# Reading the mutants of a minibinder against a DUF2505 protein

The target was a bacterial protein of the DUF2505 family, or possibly one domain of it. The binder was a 79-residue minibinder with three helices.

Target sequence: MAQVTLRNPLDCSPEAYFEGCLFDEAYSTRLFKDVLKFPGVEVLELKKEGDLWRRRVKVMPPMTGIPGPVKKMVGDSMSYIEDGTYDVKAKRYKYTVIPSTAAEKTKTQGEAWCEVENGKTVLVTKFSIDVKVMMIGGMIEDKILADLRASLDQATPFIASFTAEKGLR

Starting binder: QMYILIFLIQGDEEIDKLLSELKKELKEVEKEMKKHDDDDDEYIELKQRKDMIEEIISILEILKRERDKEKGKKKKKSN

Folding the sequences together gives this model.
């Protein structure tokens, strides 16, 4: 099992990010397709009811740098679902990431919230992954965490531009 | 993108075929690398490709060994 805590500055309020971006269909579509260059994204559910909002997004990640034989074996079948719940009062988002294959050998837990650091809002993401395969699980875990860090770093300027475009603060 | 590595851990039947194809691609990349100086942009791209192929081969070799050990254990256990 491996875990990381990542911190990214926000130029908007926690509400503008969680309610205005994360729970906006266009935000998810543009983040994955235009910013992260994913070949596929499907917003399965954005349910904004009561004090616990539900978000489910299916994505097909890019295969940049993946060898041809692996691409052929995987074809169009590699996807994962982010399945999350946002606590509106606590302003705290909890999620899991469920791959389309070998789900029984993986366990993920993610959580995101905001803190104030030197007068500025910071998005804090805590993520853990356990790949239950002897000898190689740790290598795969580390590469997935590095991917997450890179994705959040790329998302940060997009959050700022998206909130500005929508007039969210 | 590295989530694709999880896909490798499910495919017992395809490990041997995938190893064979990756080793073939590795040889092709190494041949192409010889055509370039090691400070060339094309060489650098080929080197990154080679490194990824080698890493995936390493993962698959480990998975193959574990598959073969488990088949040996089941054979002894059932006898």
């Amino acid at each position: 099992m491996a875990q990381v805590t990542l911190r990214n500055p926000l130029d908007c309020s926690p509400e503008a990010y969680f309610e205005g971006c994360l729970f906006d269909e266009a935000y998810s579509t543009r983040l994955f397709k235009d910013v992260l260059k994913f070949p596929g994204v499907e917003v399965l559910e954005l349910k904004k009811e009561g004090d616990l909002w539900r978000r489910r997004v299916k994505v097909m990640p890019p295969m940049t740098g993946i060898p041809g034989p692996v691409k052929k074996m995987v074809g169009d079948s590699m996807s994962y679902i982010e399945d999350g719940t946002y606590d509106v009062k606590a302003k705290r988002y909890k999620y899991t990431v469920i791959p389309s294959t070998a789900a029984e050998k993986t366990k993920t837990q993610g959580e995101a919230w905001c803190e104030v650091e030197n007068g500025k809002t910071v998005l804090v993401t805590k993520f853990s992954i356990d790949v239950k395969v002897m000898m190689i699980g740790g290598m795969i875990e580390d590469k997935i965490l590095a991917d997450l860090r890179a994705s959040l770093d790329q998302a940060t300027p997009f959050i700022a531009s998206f909130t500005a475009e929508k007039g969210l603060r | 993108q590295m989530y694709i590595l999880i896909f490798l851990i499910q495919g017992d039947e395809e490990i041997d075929k995938l190893l064979s194809e990756l080793k073939k691609e590795l040889k092709e990349v190494e041949k192409e690398m010889k055509k370039h100086d090691d400070d060339d942009d094309e060489y650098i791209e080929l080197k990154q490709r080679k490194d990824m192929i080698e890493e995936i081969i390493s993962i698959l070799e480990i998975l193959k060994r574990e598959r073969d050990k488990e088949k040996g254990k089941k054979k002894k256990k059932s006898n």

The site on the target was largely hydrophobic. One stretch ran from Pro67 into a helix bearing Pro69, Val70, Met73 and Val74. Another ran from Met135 into a helix bearing Ile136, Met139, Ile140, Lys143, Ile144 and Asp147. Nearby strands and loops added residues such as Thr101, Ala102 and Val133.

All structures and outcomes here came from computation, and no affinity was measured. Each mutant was built on the best design so far, called the baseline, and compared with it.

## Q1S

The sequence containing Q1S was predicted to bind the target more tightly. Gln1, at the binder's N-terminus, had rested against target Pro62 and hydrogen-bonded to Asp147 through its backbone. Ser1 touched Pro61, formed a backbone-to-backbone hydrogen bond with Pro62, and reached Asp147 with its side chain. A short hydroxyl side chain is a good partner for a carboxylate, which may explain the gain. Q1S entered the baseline.

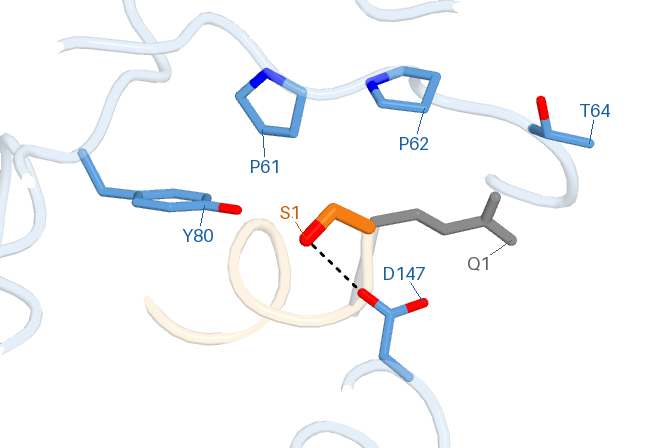
Q1S near target Pro61, Pro62 and Asp147, with the old side chain in gray, the new one in orange and target residues in blue. Dashes in these pictures mark polar contacts in a single prediction; some don't hold up in repeat predictions, and the text doesn't count them.

## I4E and I9V

Changing I4E and I9V together made the binder's predicted hold much looser. In the first helix, Ile4 had nestled among target Met63, Ile66 and Val74, while Ile9 met Lys105 and Val133. The mutant could not be placed reliably on the target, so its contacts were unknown. Burying a carboxylate among nonpolar groups is costly, making Glu4 the likelier culprit, although the pair could not be separated. Both were discarded.

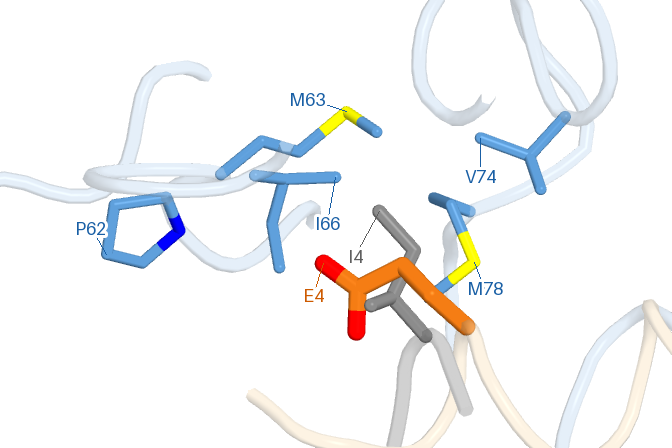
Position 4 in the I4E mutation, with target Met63, Ile66 and Val74.

## Q10M

For the Q10M variant, the computed strength of binding grew. Gln10, in the loop after the first helix, had touched target Thr101 and Ala102 and hydrogen-bonded to Glu104. Met10 lay against Met73 instead, a plausible match between two flexible, nonpolar side chains.

The pose also shifted. Binder Ser1 left Pro61 and Pro62 for Lys143 and added a backbone hydrogen bond to Asp147, while Met2 moved from Lys143 to Met78. The benefit may therefore have come from the rearrangement as much as from the new contact. Q10M was kept.

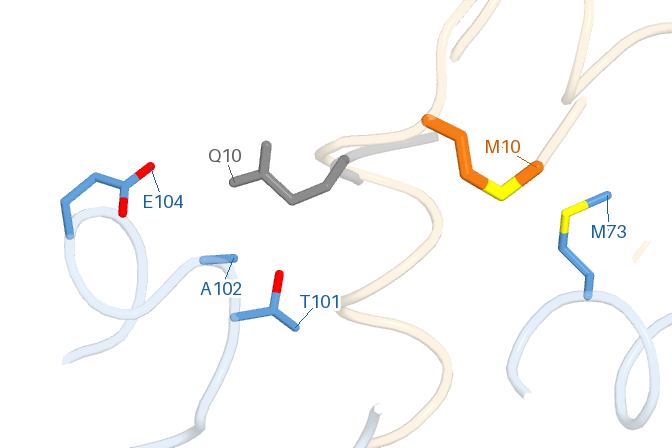
Q10M with target Met73, Thr101, Ala102 and Glu104.

## I4L and I59M

Together, the I4L and I59M mutations boosted predicted affinity. In the shifted pose, binder position 4 faced target Ile140 and Lys143, and leucine preserved both contacts. In the third helix, Ile59 had touched Met139, and the longer Met59 also reached Lys143, whose hydrocarbon stem can serve as a packing surface.

Binder Leu5 and Leu8 gained contacts with Ile140 and Ile136, respectively, while Ile6 lost Met78. The pair seemed to fit this target helix more closely, though neither mutation could be credited alone. Both joined the baseline.

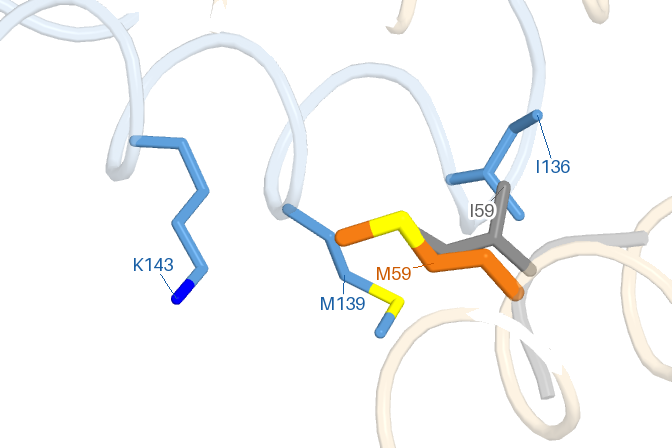
I59M beside target Ile136, Met139 and Lys143.

## S1Q and M59V

In silico, the affinity of the S1Q and M59V variant declined relative to the baseline. Gln1 kept the backbone hydrogen bond to target Asp147 but lacked serine's side-chain bond and its contact with Ile144. Val59 touched Ile136 and Met139 but fell short of Lys143. The contacts recently gained by binder Leu5 and Leu8 also disappeared. Either mutation could have caused the decline, and neither was kept.

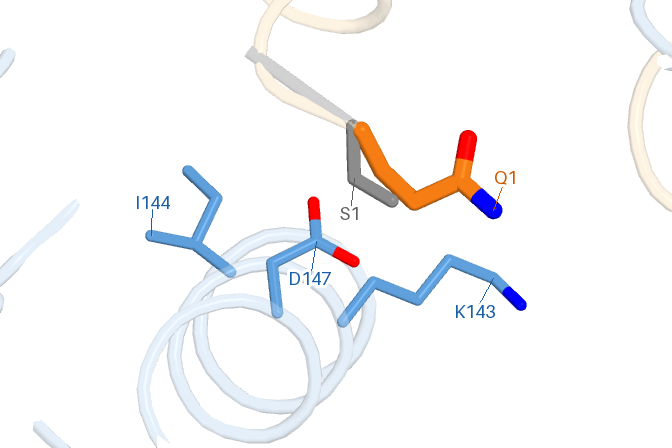
S1Q beside target Lys143, Ile144 and Asp147.

## I56K

Carrying I56K, the binder was predicted to bind far worse than the baseline. Ile56, in the third helix, had covered target Pro67 and Val70, and no dependable arrangement of the complex emerged with lysine there. Those target side chains offer nothing to compensate a charge removed from water, which probably accounted for the large loss. Ile56 stayed.

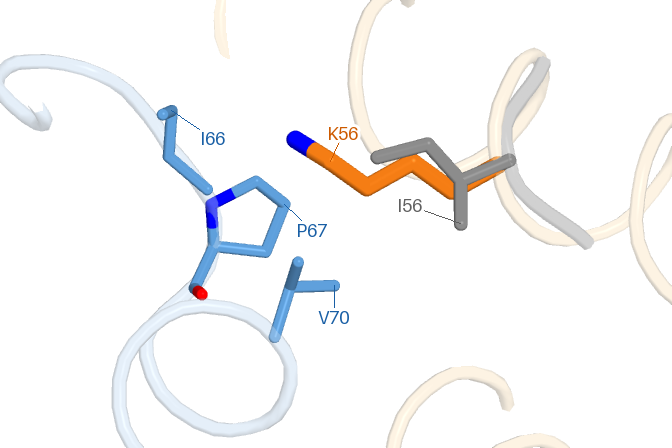
I56K laid onto the earlier design's pose, with target Ile66, Pro67 and Val70.

## Q48R

The sequence containing Q48R bound with about the same tightness in the model. Neither glutamine nor arginine at this third-helix position made lasting contact with the target, so the added charge presumably had little to act on. The baseline retained Gln48.

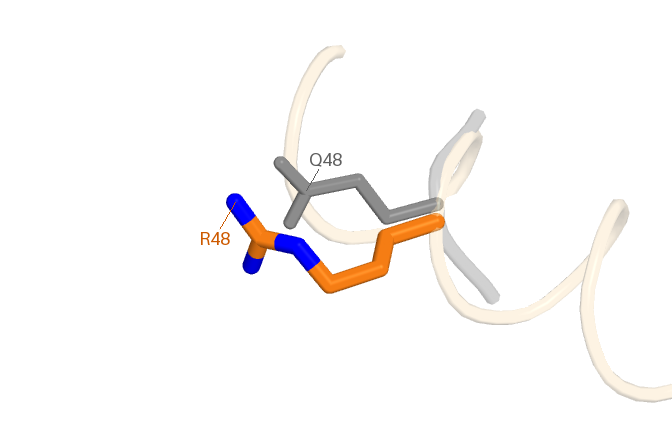
Q48R, with no target residue close enough to be drawn.

## S1I and I9R

With S1I and I9R, the binder's modelled hold became looser. Ile1 still met target Lys143 and Ile144 and kept the backbone hydrogen bond to Asp147, but had no hydroxyl to offer. Ile9 had rested on Ala102, whereas Arg9 only grazed Thr101 and Ala102.

Elsewhere, binder Tyr3 gained a hydrogen bond to the Pro61 backbone and Leu8 reached Lys105, but Leu5 lost Ile140 and Leu22 lost Val70. As with Gln1, losing serine's hydrogen bond accompanied a decline, though again a second mutation clouded the comparison. Both were dropped.

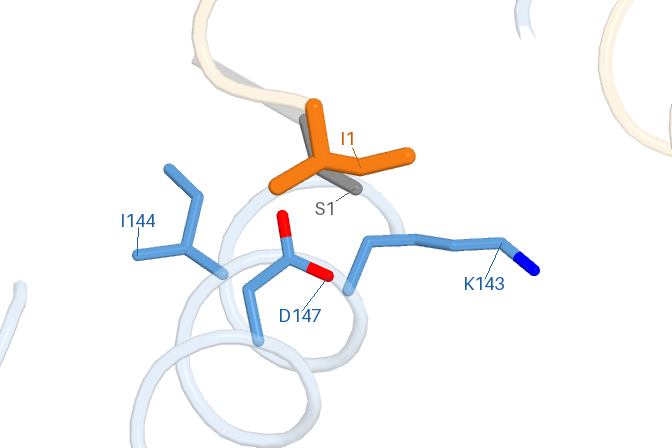
S1I with target Lys143, Ile144 and Asp147.

## I9E

For the I9E variant, the predicted strength of binding persisted. Glu9 kept isoleucine's contact with target Ala102 and added a salt bridge to Lys105, which binder Leu8 now also touched and hydrogen-bonded through its backbone. The extra contacts brought no clear benefit, perhaps because a salt bridge often only repays the cost of taking its charges away from water. I9E was not adopted.

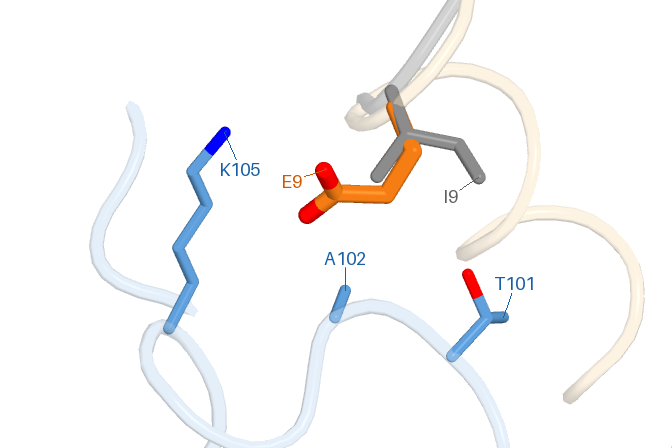
I9E near target Thr101, Ala102 and Lys105.

## M52T

The M52T mutation left computed affinity essentially intact. Both methionine and the smaller, more polar threonine touched target Pro67 from the third helix. This position apparently asked less of its side chain than position 56, a turn further along. Met52 remained in the baseline.

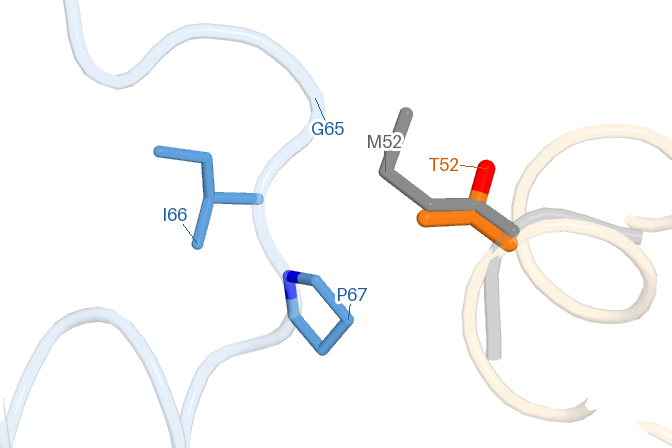
M52T beside target Gly65, Ile66 and Pro67.

## L8I and L63V

In silico, the L8I and L63V variant's affinity was on par with the baseline. In the first helix, Ile8 kept leucine's contacts with target Ala102 and Val133, and exchanged Ile136 for Lys105 and Ile140. In the third, Val63 touched Ile136 just as Leu63 had. Both positions stayed aliphatic, which may be why the pair was tolerated. The baseline did not change.

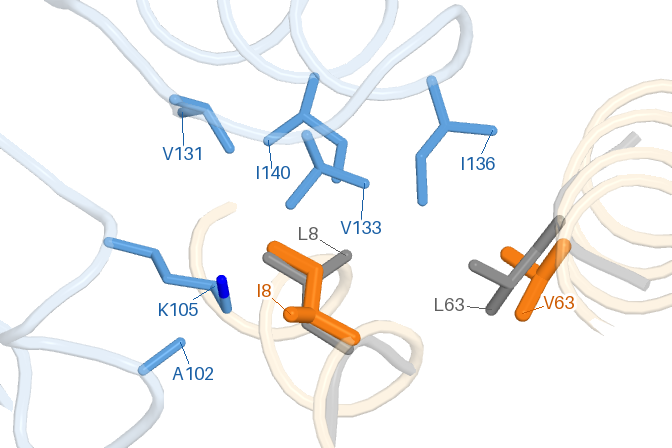
L8I and L63V with target Ala102, Lys105, Val133, Ile136 and Ile140.

## L22K

Carrying L22K, the binder was expected to bind much worse than the baseline. Leu22, in the second helix, had fitted against target Pro67, Pro69 and Val70. With lysine, the model settled on no trustworthy binding mode. The result echoed I56K, which came at the same patch from another helix, and suggested that this surface needed nonpolar cover. Leu22 was retained.

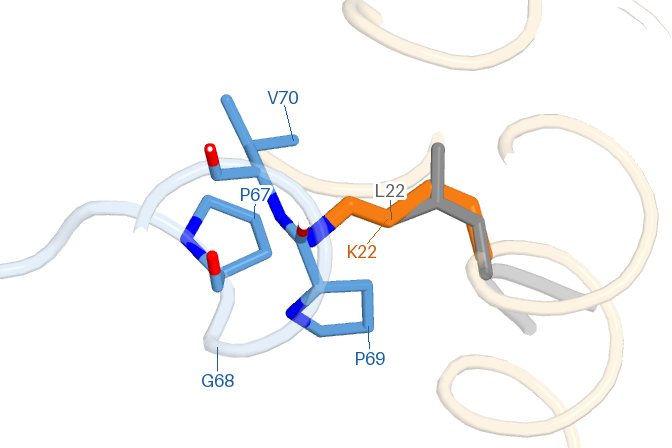
L22K laid onto the earlier design's pose, with target Pro67, Pro69 and Val70.

## I9P and E66D

The sequence containing I9P and E66D was predicted to bind more loosely. Pro9 lost the contact with target Ala102 and only brushed Thr101. In the binder's third helix, Glu66 had leaned on Met135, whereas Asp66 touched Met134 and hydrogen-bonded to the backbone of Met135 and Ile136.

Binder Phe7 and Leu18 gained Met73 and Met59 traded Lys143 for Ile136, while Leu8 lost Ile136 and Ile62 lost Met135. Proline lacks the amide hydrogen that helices use and may have disturbed the first helix, but Asp66 could also have contributed. Neither went forward.

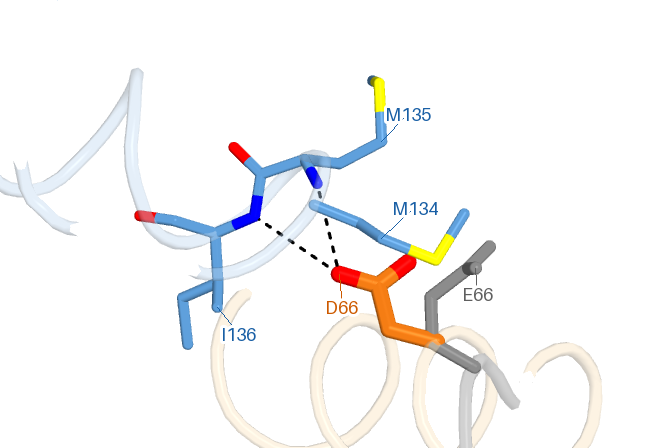
E66D beside target Met134, Met135 and Ile136.

## L4A and L63F

Combining L4A with L63F loosened the binder's predicted hold. Ala4 still touched target Ile140 but no longer reached Lys143, and binder Glu55 also lost its packing against that lysine. Phe63 added Val133 to the existing Ile136 contact, and binder Leu8 gained Ile140. Too little bulk at position 4 or too much at 63 could have been responsible. Both were set aside.

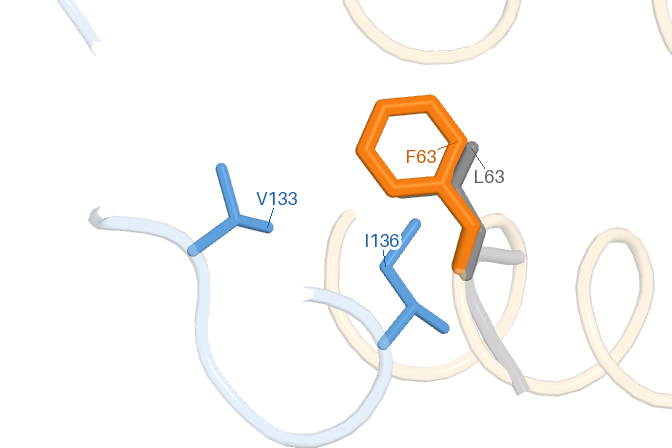
L63F with target Val133 and Ile136.

## F7V

For the F7V variant, the computed strength of binding shrank. Phe7, in the first helix, had lain against target Val70. Val7 lost that contact and made only glancing ones with Ile136 and Ile140. Binder Leu8 and Met59 picked up contacts with one or both of those isoleucines, and Met59 let go of Lys143. Valine is hydrophobic too, so the likely problem was its smaller size or branched shape. Phe7 stayed.

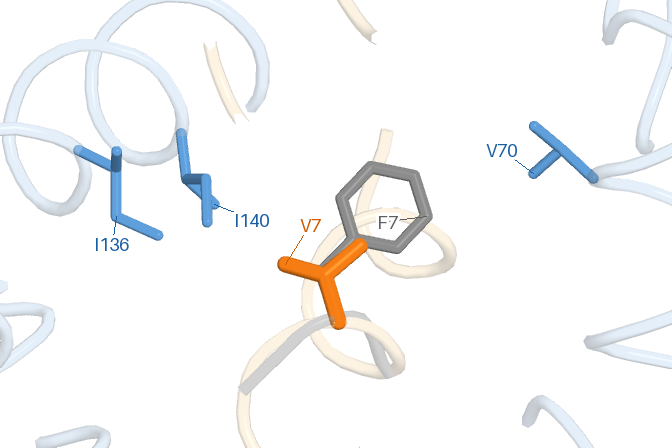
F7V among target Val70, Ile136 and Ile140.

## L4D and L63S

The L4D and L63S mutations severely compromised predicted affinity. Leu4 had covered target Ile140 and Lys143, and Leu63 had covered Ile136. With both replaced by short polar residues, no credible complex was obtained. Although aspartate could in principle pair with Lys143, the loss of two hydrophobic contacts probably mattered more. Their separate effects were unknown, and neither was kept.

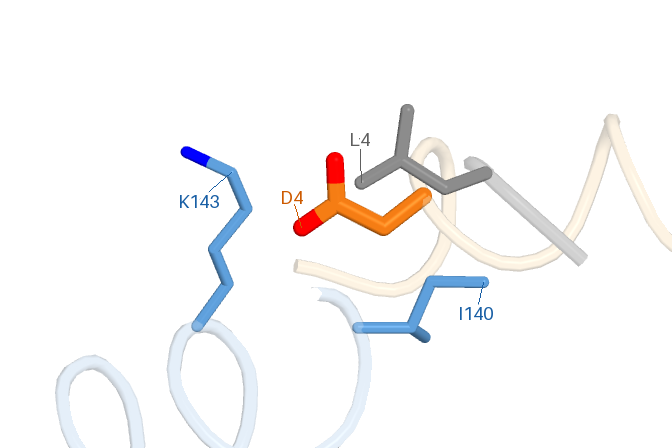
Position 4 in the L4D mutation, with target Ile140 and Lys143.

## The resulting design

The best design overall carried Q1S, I4L, Q10M and I59M. It was predicted to bind far better than the starting binder, and its interface was modelled with confidence.

Final binder: SMYLLIFLIMGDEEIDKLLSELKKELKEVEKEMKKHDDDDDEYIELKQRKDMIEEIISMLEILKRERDKEKGKKKKKSN

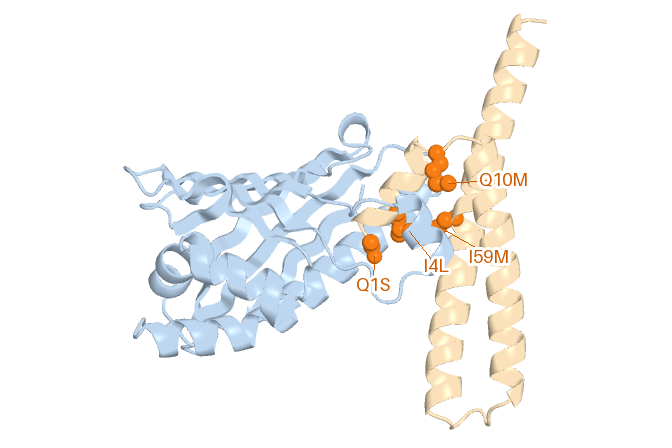
The whole final complex, with the target in pale blue, the binder in pale orange and the side chains that differ from the start as orange spheres.

## What this target wanted from a binder

Most clearly, the predictions favored hydrophobic cover for the target's Pro67, Pro69 and Val70 patch. Binder Leu22 and Ile56 supplied it, and lysine at either position was highly damaging. The bulky Phe7 was preferred to valine against Val70, and Met10, beside Met73, was preferred to glutamine.

Along the target helix from Ile136 to Lys143, the predictions favored aliphatic residues at binder positions 4 and 63, and methionine at 59. At the N-terminus they favored serine, hydrogen-bonded to Asp147. Apart from Q1S itself, this evidence came from paired mutations, as did the warnings against an acid or alanine at 4, serine or phenylalanine at 63, and proline or arginine at 9.

Arg48, Thr52 and Glu9 were tolerated, as was Ile8 together with Val63, but none brought a predicted gain. The predictions favored preserving well-fitted nonpolar side chains on both hydrophobic patches and keeping new charges off them.